Mutating a minibinder against an ArsR family regulator

The target is an ArsR family transcriptional regulator from Haloferacales.

Target sequence: MEQREEPPAGMLDELARVPVDEALDALNHSQRREVLMKLLTRDSQESLPVVFADSKGSADELDRAVTADYAHLSKLAEYGFISWNRDTQEVTQGSNFGDIDPLLQLLADNEAELPDSWL

Starting binder sequence: SSKKSRIRTAEAWLKKLGEIAERFEKGEIKSKEEALKMVDIVERMIDQYVSDKEVAKELKKIIKDAKELIKKGKLNLEFVRKRGAELIKKIEAQ

The predicted pose of the binder on its target:
């Protein structure tokens, strides 16, 4: 991605990586915010177990919850904000975590000033 | 994949199966059919996400037996723990 020539404006805006847009999109769901905030407080090598919905509900509820969890983790991994080991169901900071880290830190530092539902 | 990685893989999926087995044992799952559906979901996840073919094959053997125990009303956490320990020992011996 970083190896492309600079093209005419507008033609590559949709193709180019835009870290702030990716960071804002990543934060546009409560489950993704929760994962990212948990990783903020860990060393880059420290893993976070994947949070599955409990299997306390029906099979249909389990299926939907697992599917949603995987879609969220897939999106974060696609942006590079997490590294997801599907075999062990563990998540660590990804190679692009540094692109969202300052925003996460800003939110964490000002949590008392944010609406309760934000973090 | 490494021996340690295969052990961690097996442990993660056995934990999920054990949670289902414990709920079944406690009567917290509505029916045998519901429990079979939950185990089918775990099996599907293993097929989709476990890249190590030998670990996946061994986990599916345990799942096959778990399904038979569900049909008999006999699935419990101890079955999963015992079969899980046997799998871990097998991996360690490789």

All structures, and every verdict on whether binding rose, fell or held, were computed rather than measured.

The first variant combined K16G and E34A in the binder. K16 had grazed target F52 and A53, while E34 lay against target S58 and A59 and hydrogen-bonded to the A59 backbone. The result was a large predicted loss, with no reliable pose. Alanine cannot make that side-chain bond, and glycine may have loosened the first helix.

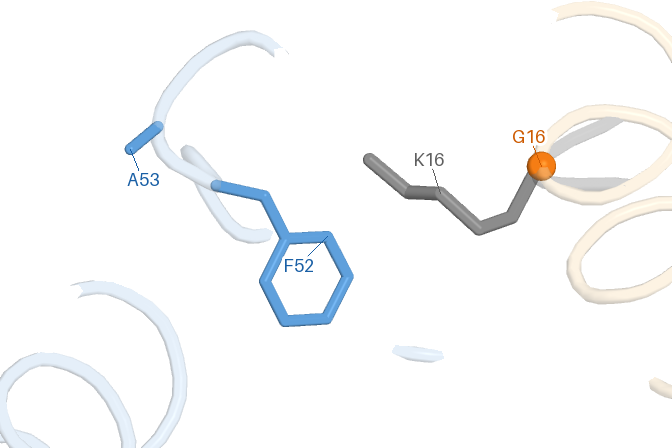
K16G overlaid on the earlier pose near target F52 and A53, with the old side chain gray, the new orange and target residues blue. Dashes in these pictures mark polar contacts in a single prediction; the text follows the consensus of the predictions, so the two can differ.

Next came K37R, Y49W and V50T. Binder K37 had rested on target A59, Y49 on target Y70 and R86, and V50 had skimmed target D87. Predicted binding was essentially unchanged, so the starting binder remained the working design. R37 added a salt bridge to target D60, and W49 spread across target V50, F52, D69, Y70 and W84, but the extra contacts brought no net benefit.

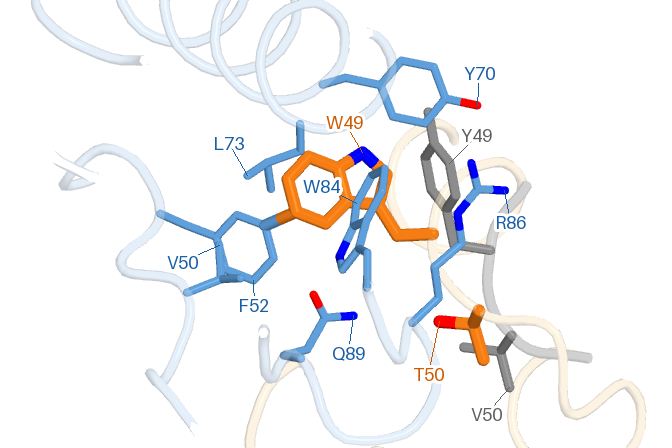
Y49W and V50T near target Y70, W84 and R86.

W13Y, I41H and R44K were tried together. W13 had touched target Q89 and hydrogen-bonded to the target's D87 backbone, I41 had sat against target A59, L62 and D63, and R44 had formed a salt bridge with that aspartate. A large loss was predicted, and the pose became uncertain. Polar histidine may suit the patch around target L62 poorly, though any of the three could be responsible.

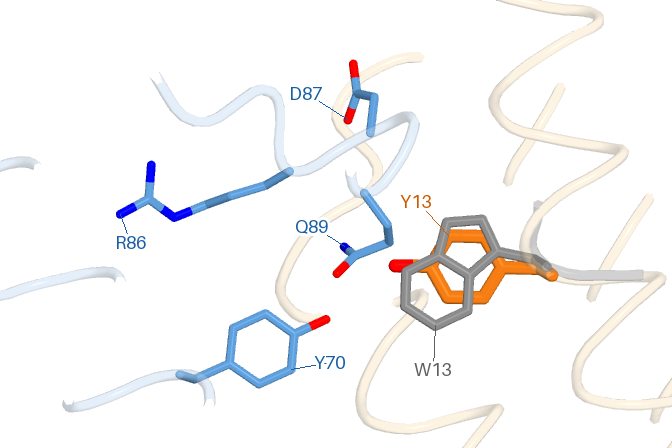
W13Y overlaid on the earlier pose near target D87 and Q89.

Another variant carried K16W, E34I and V50E. Binder K16 and V50 had touched the target only lightly, whereas E34 bonded to the backbone of target A59. This gave a predicted loss and no trustworthy complex. Isoleucine has no hydrogen-bonding side chain, and the new glutamate may have been repelled by target D87.

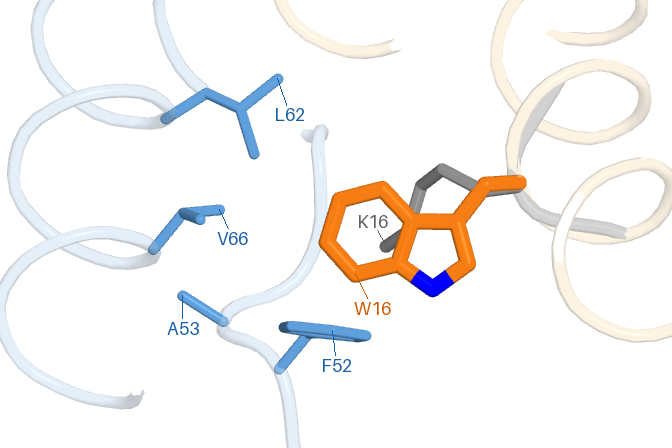
K16W overlaid on the earlier pose near target F52 and A53.

R23M, Y49L and S51K altered three contact points: R23 had bonded to the backbone of target S55 and K56, Y49 had leaned on target Y70 and R86, and S51 had hydrogen-bonded to target D87. The prediction was a loss, without a dependable pose. Removing arginine's hydrogen-bond donors, an aromatic ring and a well-placed hydroxyl could each have contributed.

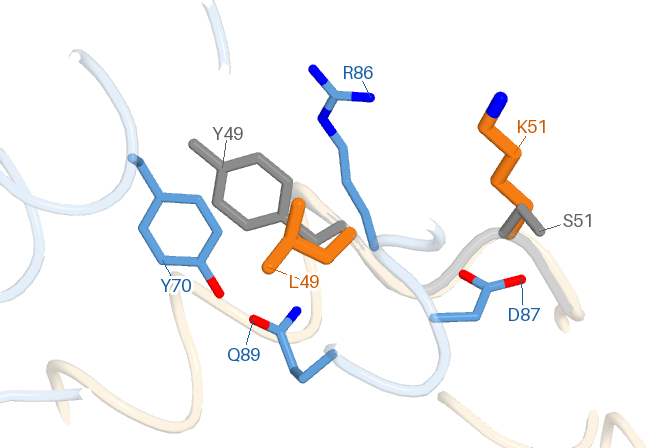
Y49L and S51K overlaid on the earlier pose near target Y70, R86 and D87.

R23K and I41P replaced the arginine at target S55 and K56 and the isoleucine against target L62. A large predicted loss followed, and no clear pose emerged. Proline lacks the backbone NH that a helix needs, so it probably distorted the binder's second helix.

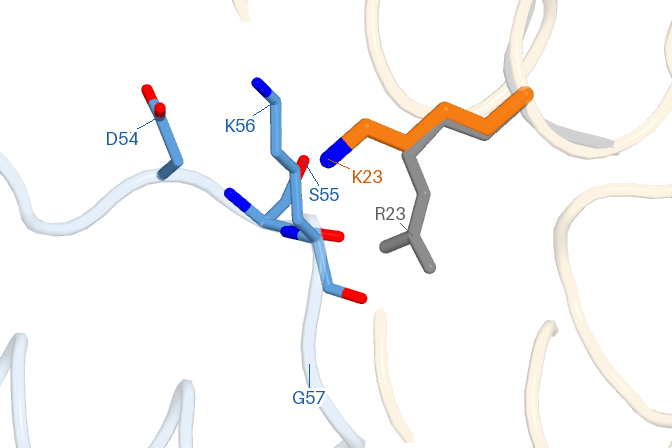
R23K overlaid on the earlier pose near target S55 and K56.

R8Q was paired with I41V. R8 had made a salt bridge with target E90, and I41 had covered target A59, L62 and D63. The pair produced a predicted loss and an unreliable pose. Glutamine gives up the charge, while valine, one carbon smaller than isoleucine, may have fitted less snugly.

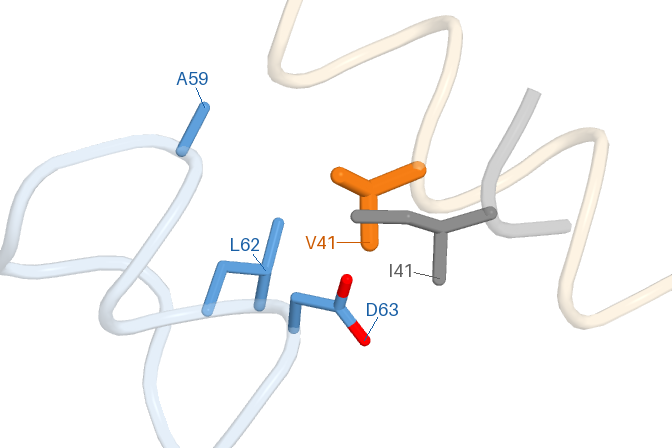
I41V near target A59, L62 and D63.

T9Y and E34Q changed residues that had rested on target D87 and on target S58 and A59, respectively. The models predicted a loss and could not place the binder securely. Tyrosine may have crowded the target's D87 loop, and an amide may have been a poorer partner than a carboxylate for its A59 backbone.

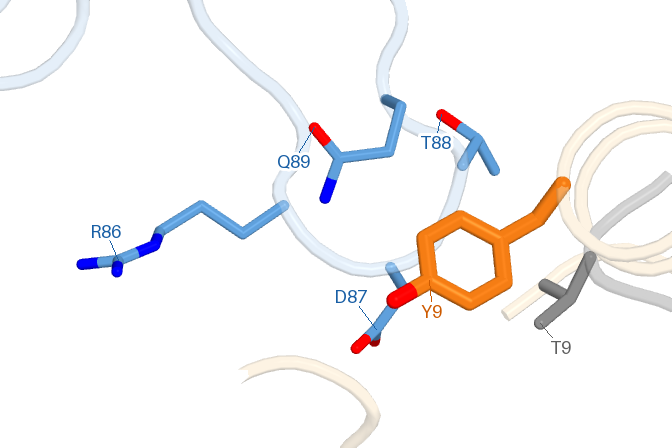
T9Y near target D87 and T88.

In the next variant, A12K and M45Y replaced an alanine against target T88 and a methionine against target F52 and V66. The outcome was a predicted loss, with the pose in doubt. Both new side chains are bulkier and may have held the surfaces apart.

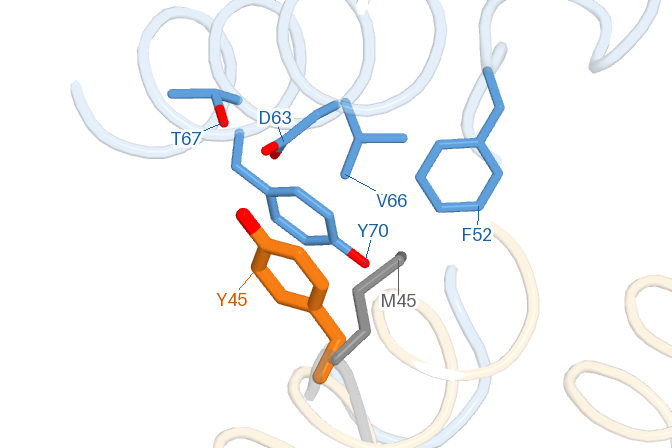
M45Y overlaid on the earlier pose near target F52 and V66.

R8D and Y49W reversed the charge that had paired with target E90 and enlarged the ring on target Y70 and R86. Predicted binding held about level, and neither mutation was kept. D8 merely brushed target R42 and P49, while W49 nestled against target V50, Y70, L73 and W84. Either the salt bridge was dispensable or the tryptophan's hydrophobic contacts made up for it.

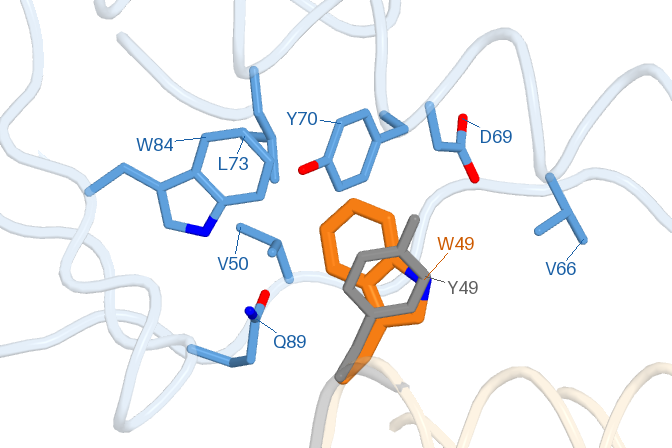
Y49W near target V50, Y70, L73 and W84, with the old binder overlaid on the new pose.

R8K, E34I and I41V altered the binder's contacts with target E90, the A59 backbone and L62, respectively. Together they gave a large predicted loss and no credible pose. Lysine preserved the charge, so suspicion fell more on the second helix, where a hydrogen-bonding group and some hydrophobic bulk were removed together.

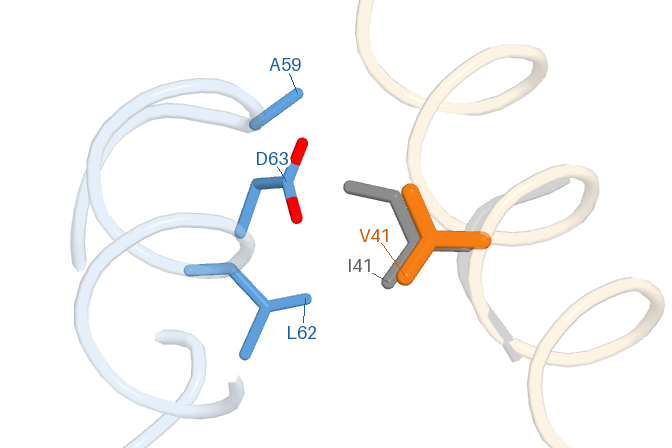
I41V overlaid on the earlier pose near target A59, L62 and D63.

E34D came with A66M and I88V. Binder E34 had engaged target S58 and A59, while binder A66 and I88 had no persistent target contact. This variant brought a large predicted gain and became the working design, with all three mutations. D34 kept the same contacts, perhaps holding them more rigidly with its shorter side chain. Elsewhere, R8 settled onto target T88 and K16 bonded to the backbone of target V50, while R23 loosened from target K56. M66 and V88 stayed off the interface but might have adjusted the fold, so the credit cannot be assigned.

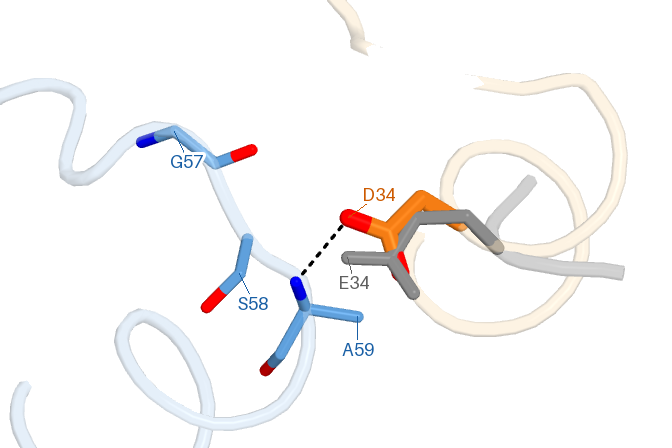
E34D near target G57, S58 and A59.

On that background, S5N and R8E changed a serine that had barely reached target T88 and the arginine touching target T88 and E90. The predicted loss was large, and the pose was unresolved. Repulsion from target E90 is plausible, although aspartate had been tolerated here alongside Y49W, so charge alone is an incomplete explanation.

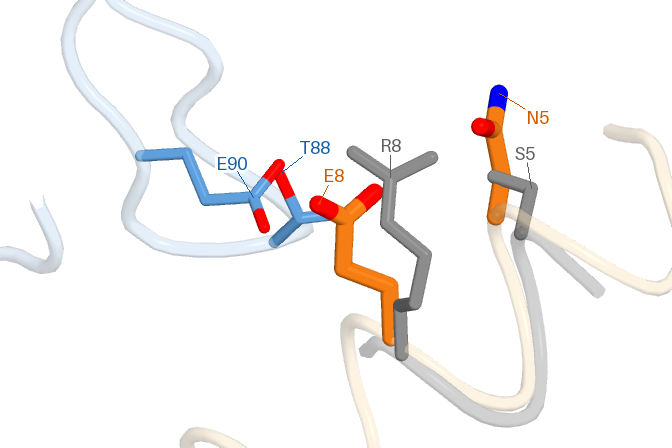
R8E and S5N overlaid on the earlier pose near target T88 and E90.

K16A and Y49M followed. K16 now bonded to the target's V50 backbone and touched its F52 and Q89, while Y49 lay on target Y70, W84 and R86. The calculation returned a large predicted loss and no settled pose. Alanine probably forfeited that bond, and methionine offered no flat face to the target's aromatic rings.

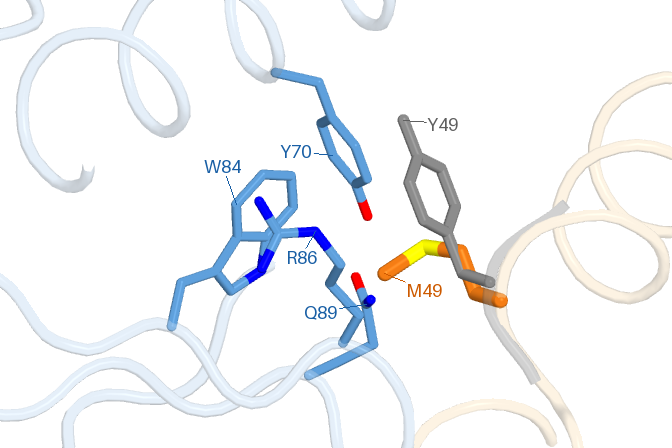
Y49M overlaid on the earlier pose near target Y70, W84 and R86.

D34N, I41A and Y49F altered the residues at the target's A59 backbone, its L62 patch and its Y70 and W84 rings. This meant a large predicted loss, with no convincing complex. Alanine probably left a gap over target L62, which obscured any effect of removing the charge of D34 or the hydroxyl of Y49.

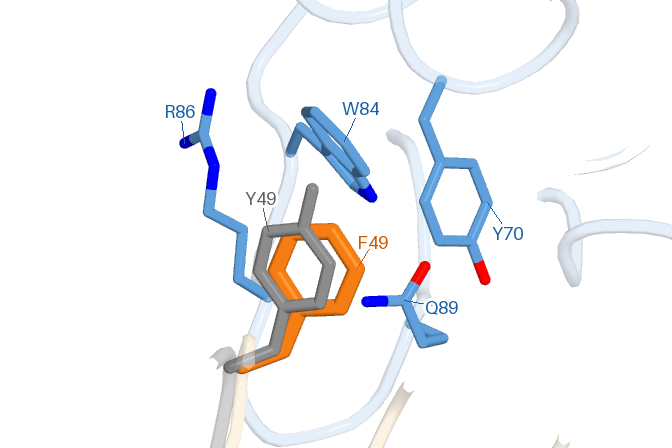
Y49F near target Y70, W84 and R86.

R8F and R23Y put rings in place of two arginines, one engaging target T88 and E90, the other now only skimming target S55 to G57. The variant showed a large predicted loss and lacked a reliable pose. Phenylalanine cannot form a salt bridge, and rigid rings may have fitted these polar surfaces poorly.

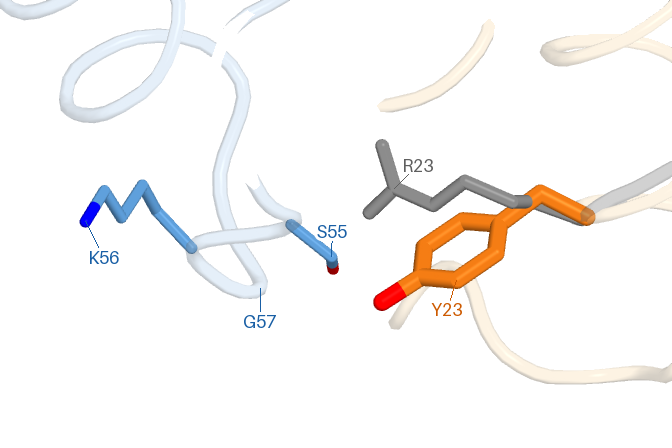
R23Y overlaid on the earlier pose near target S55, K56 and G57.

R23Y was also combined with R44F, changing the light contact with target S55 to G57 and the residue paired with target D63. A loss was predicted. Y23 hydrogen-bonded to target D54 and lay on its G57, but F44 found no lasting partner, and D34 slipped off target S58. The missing salt bridge likely outweighed the new contacts.

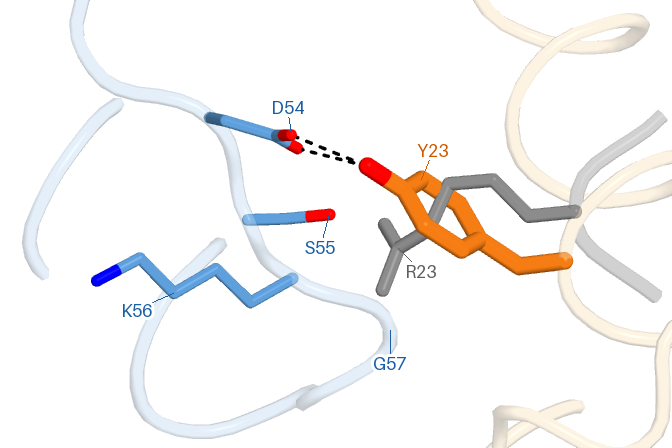
R23Y near target D54 and G57.

S5E and K16Q replaced the serine near target T88 and the lysine bonded to the target's V50 backbone. A predicted gain made this the working design. Q16 hydrogen-bonded to the backbone of target V50, F52 and A53 and rested on its V51 and F52. An amide both donates and accepts hydrogen bonds, which plausibly suits this exposed loop. E5 bonded to target N85, despite the nearby like charge of target D87, so either mutation may have helped. Binder W13, K15 and E19 also gained contacts with target F52, V51 and D54, respectively.

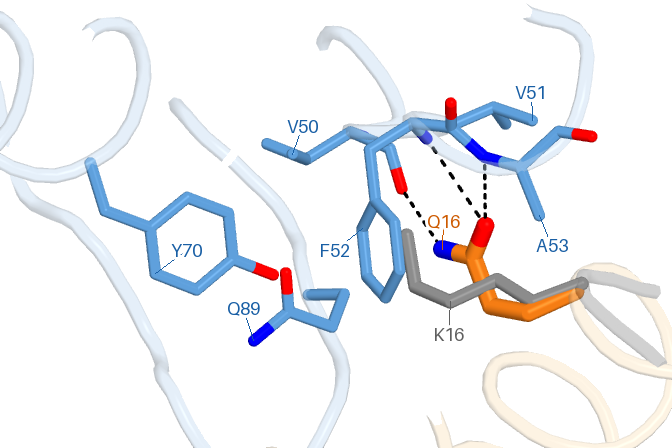
K16Q near target V50, V51, F52 and A53.

D34L and D52Y changed the binder aspartate bonded to target A59 and another that had grazed target D87. The result was a large predicted loss and an uncertain pose. Leucine cannot accept a hydrogen bond, which is the likelier cause, though the tyrosine was not tested separately.

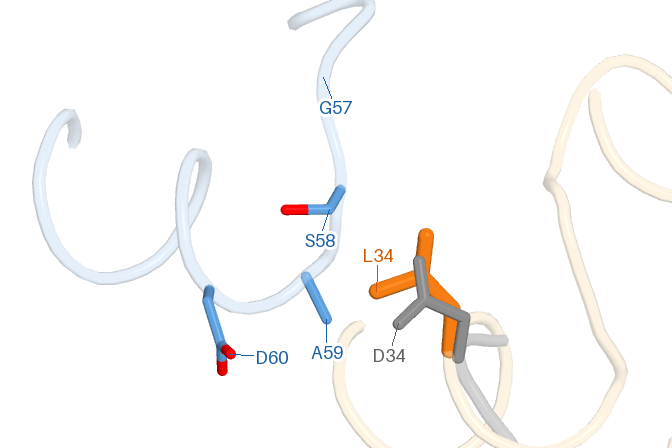
D34L overlaid on the earlier pose near target S58 and A59.

The best design carried S5E, K16Q, E34D, A66M and I88V, with a large predicted gain over the start and a confidently modelled interface.

Final binder sequence: SSKKERIRTAEAWLKQLGEIAERFEKGEIKSKEDALKMVDIVERMIDQYVSDKEVAKELKKIIKDMKELIKKGKLNLEFVRKRGAELVKKIEAQ

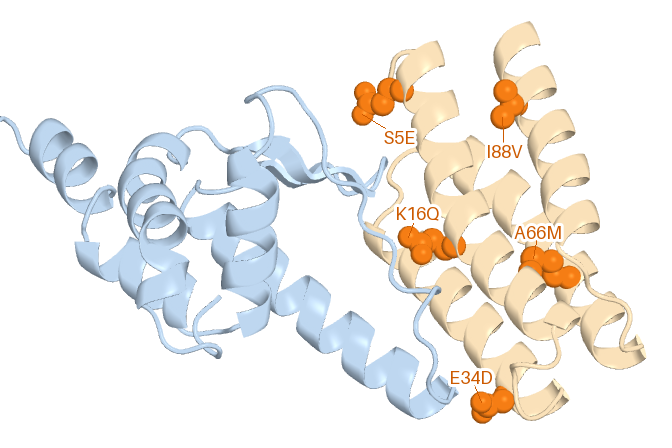
The final complex, with the target pale blue, the binder pale orange and side chains differing from the start as orange spheres.

The predictions favor a binder that pairs polar side chains with the target's exposed backbone: Q16 along target V50 to A53, R23 at target S55 to G57, and an acid at position 34, aspartate in the best design, at target A59. Hydrophobic packing comes from binder M38, I41 and M45 over target L62, F52 and Y70, with tyrosine or tryptophan at position 49 against target Y70. Binder W13 and S51 hold target D87, small residues at 9 and 12 fit against target D87 and T88, and R44 and R8 pair with target D63 and E90, the latter less clearly essential.

Because mutations always came in groups, the warnings are tentative. The predictions argue against uncharged residues at binder position 34, smaller, polar or helix-breaking residues at 41, glycine, alanine or tryptophan at 16, non-aromatic residues at 49, added bulk at 9, 12 and 45, and giving up the arginines at 23 and 44.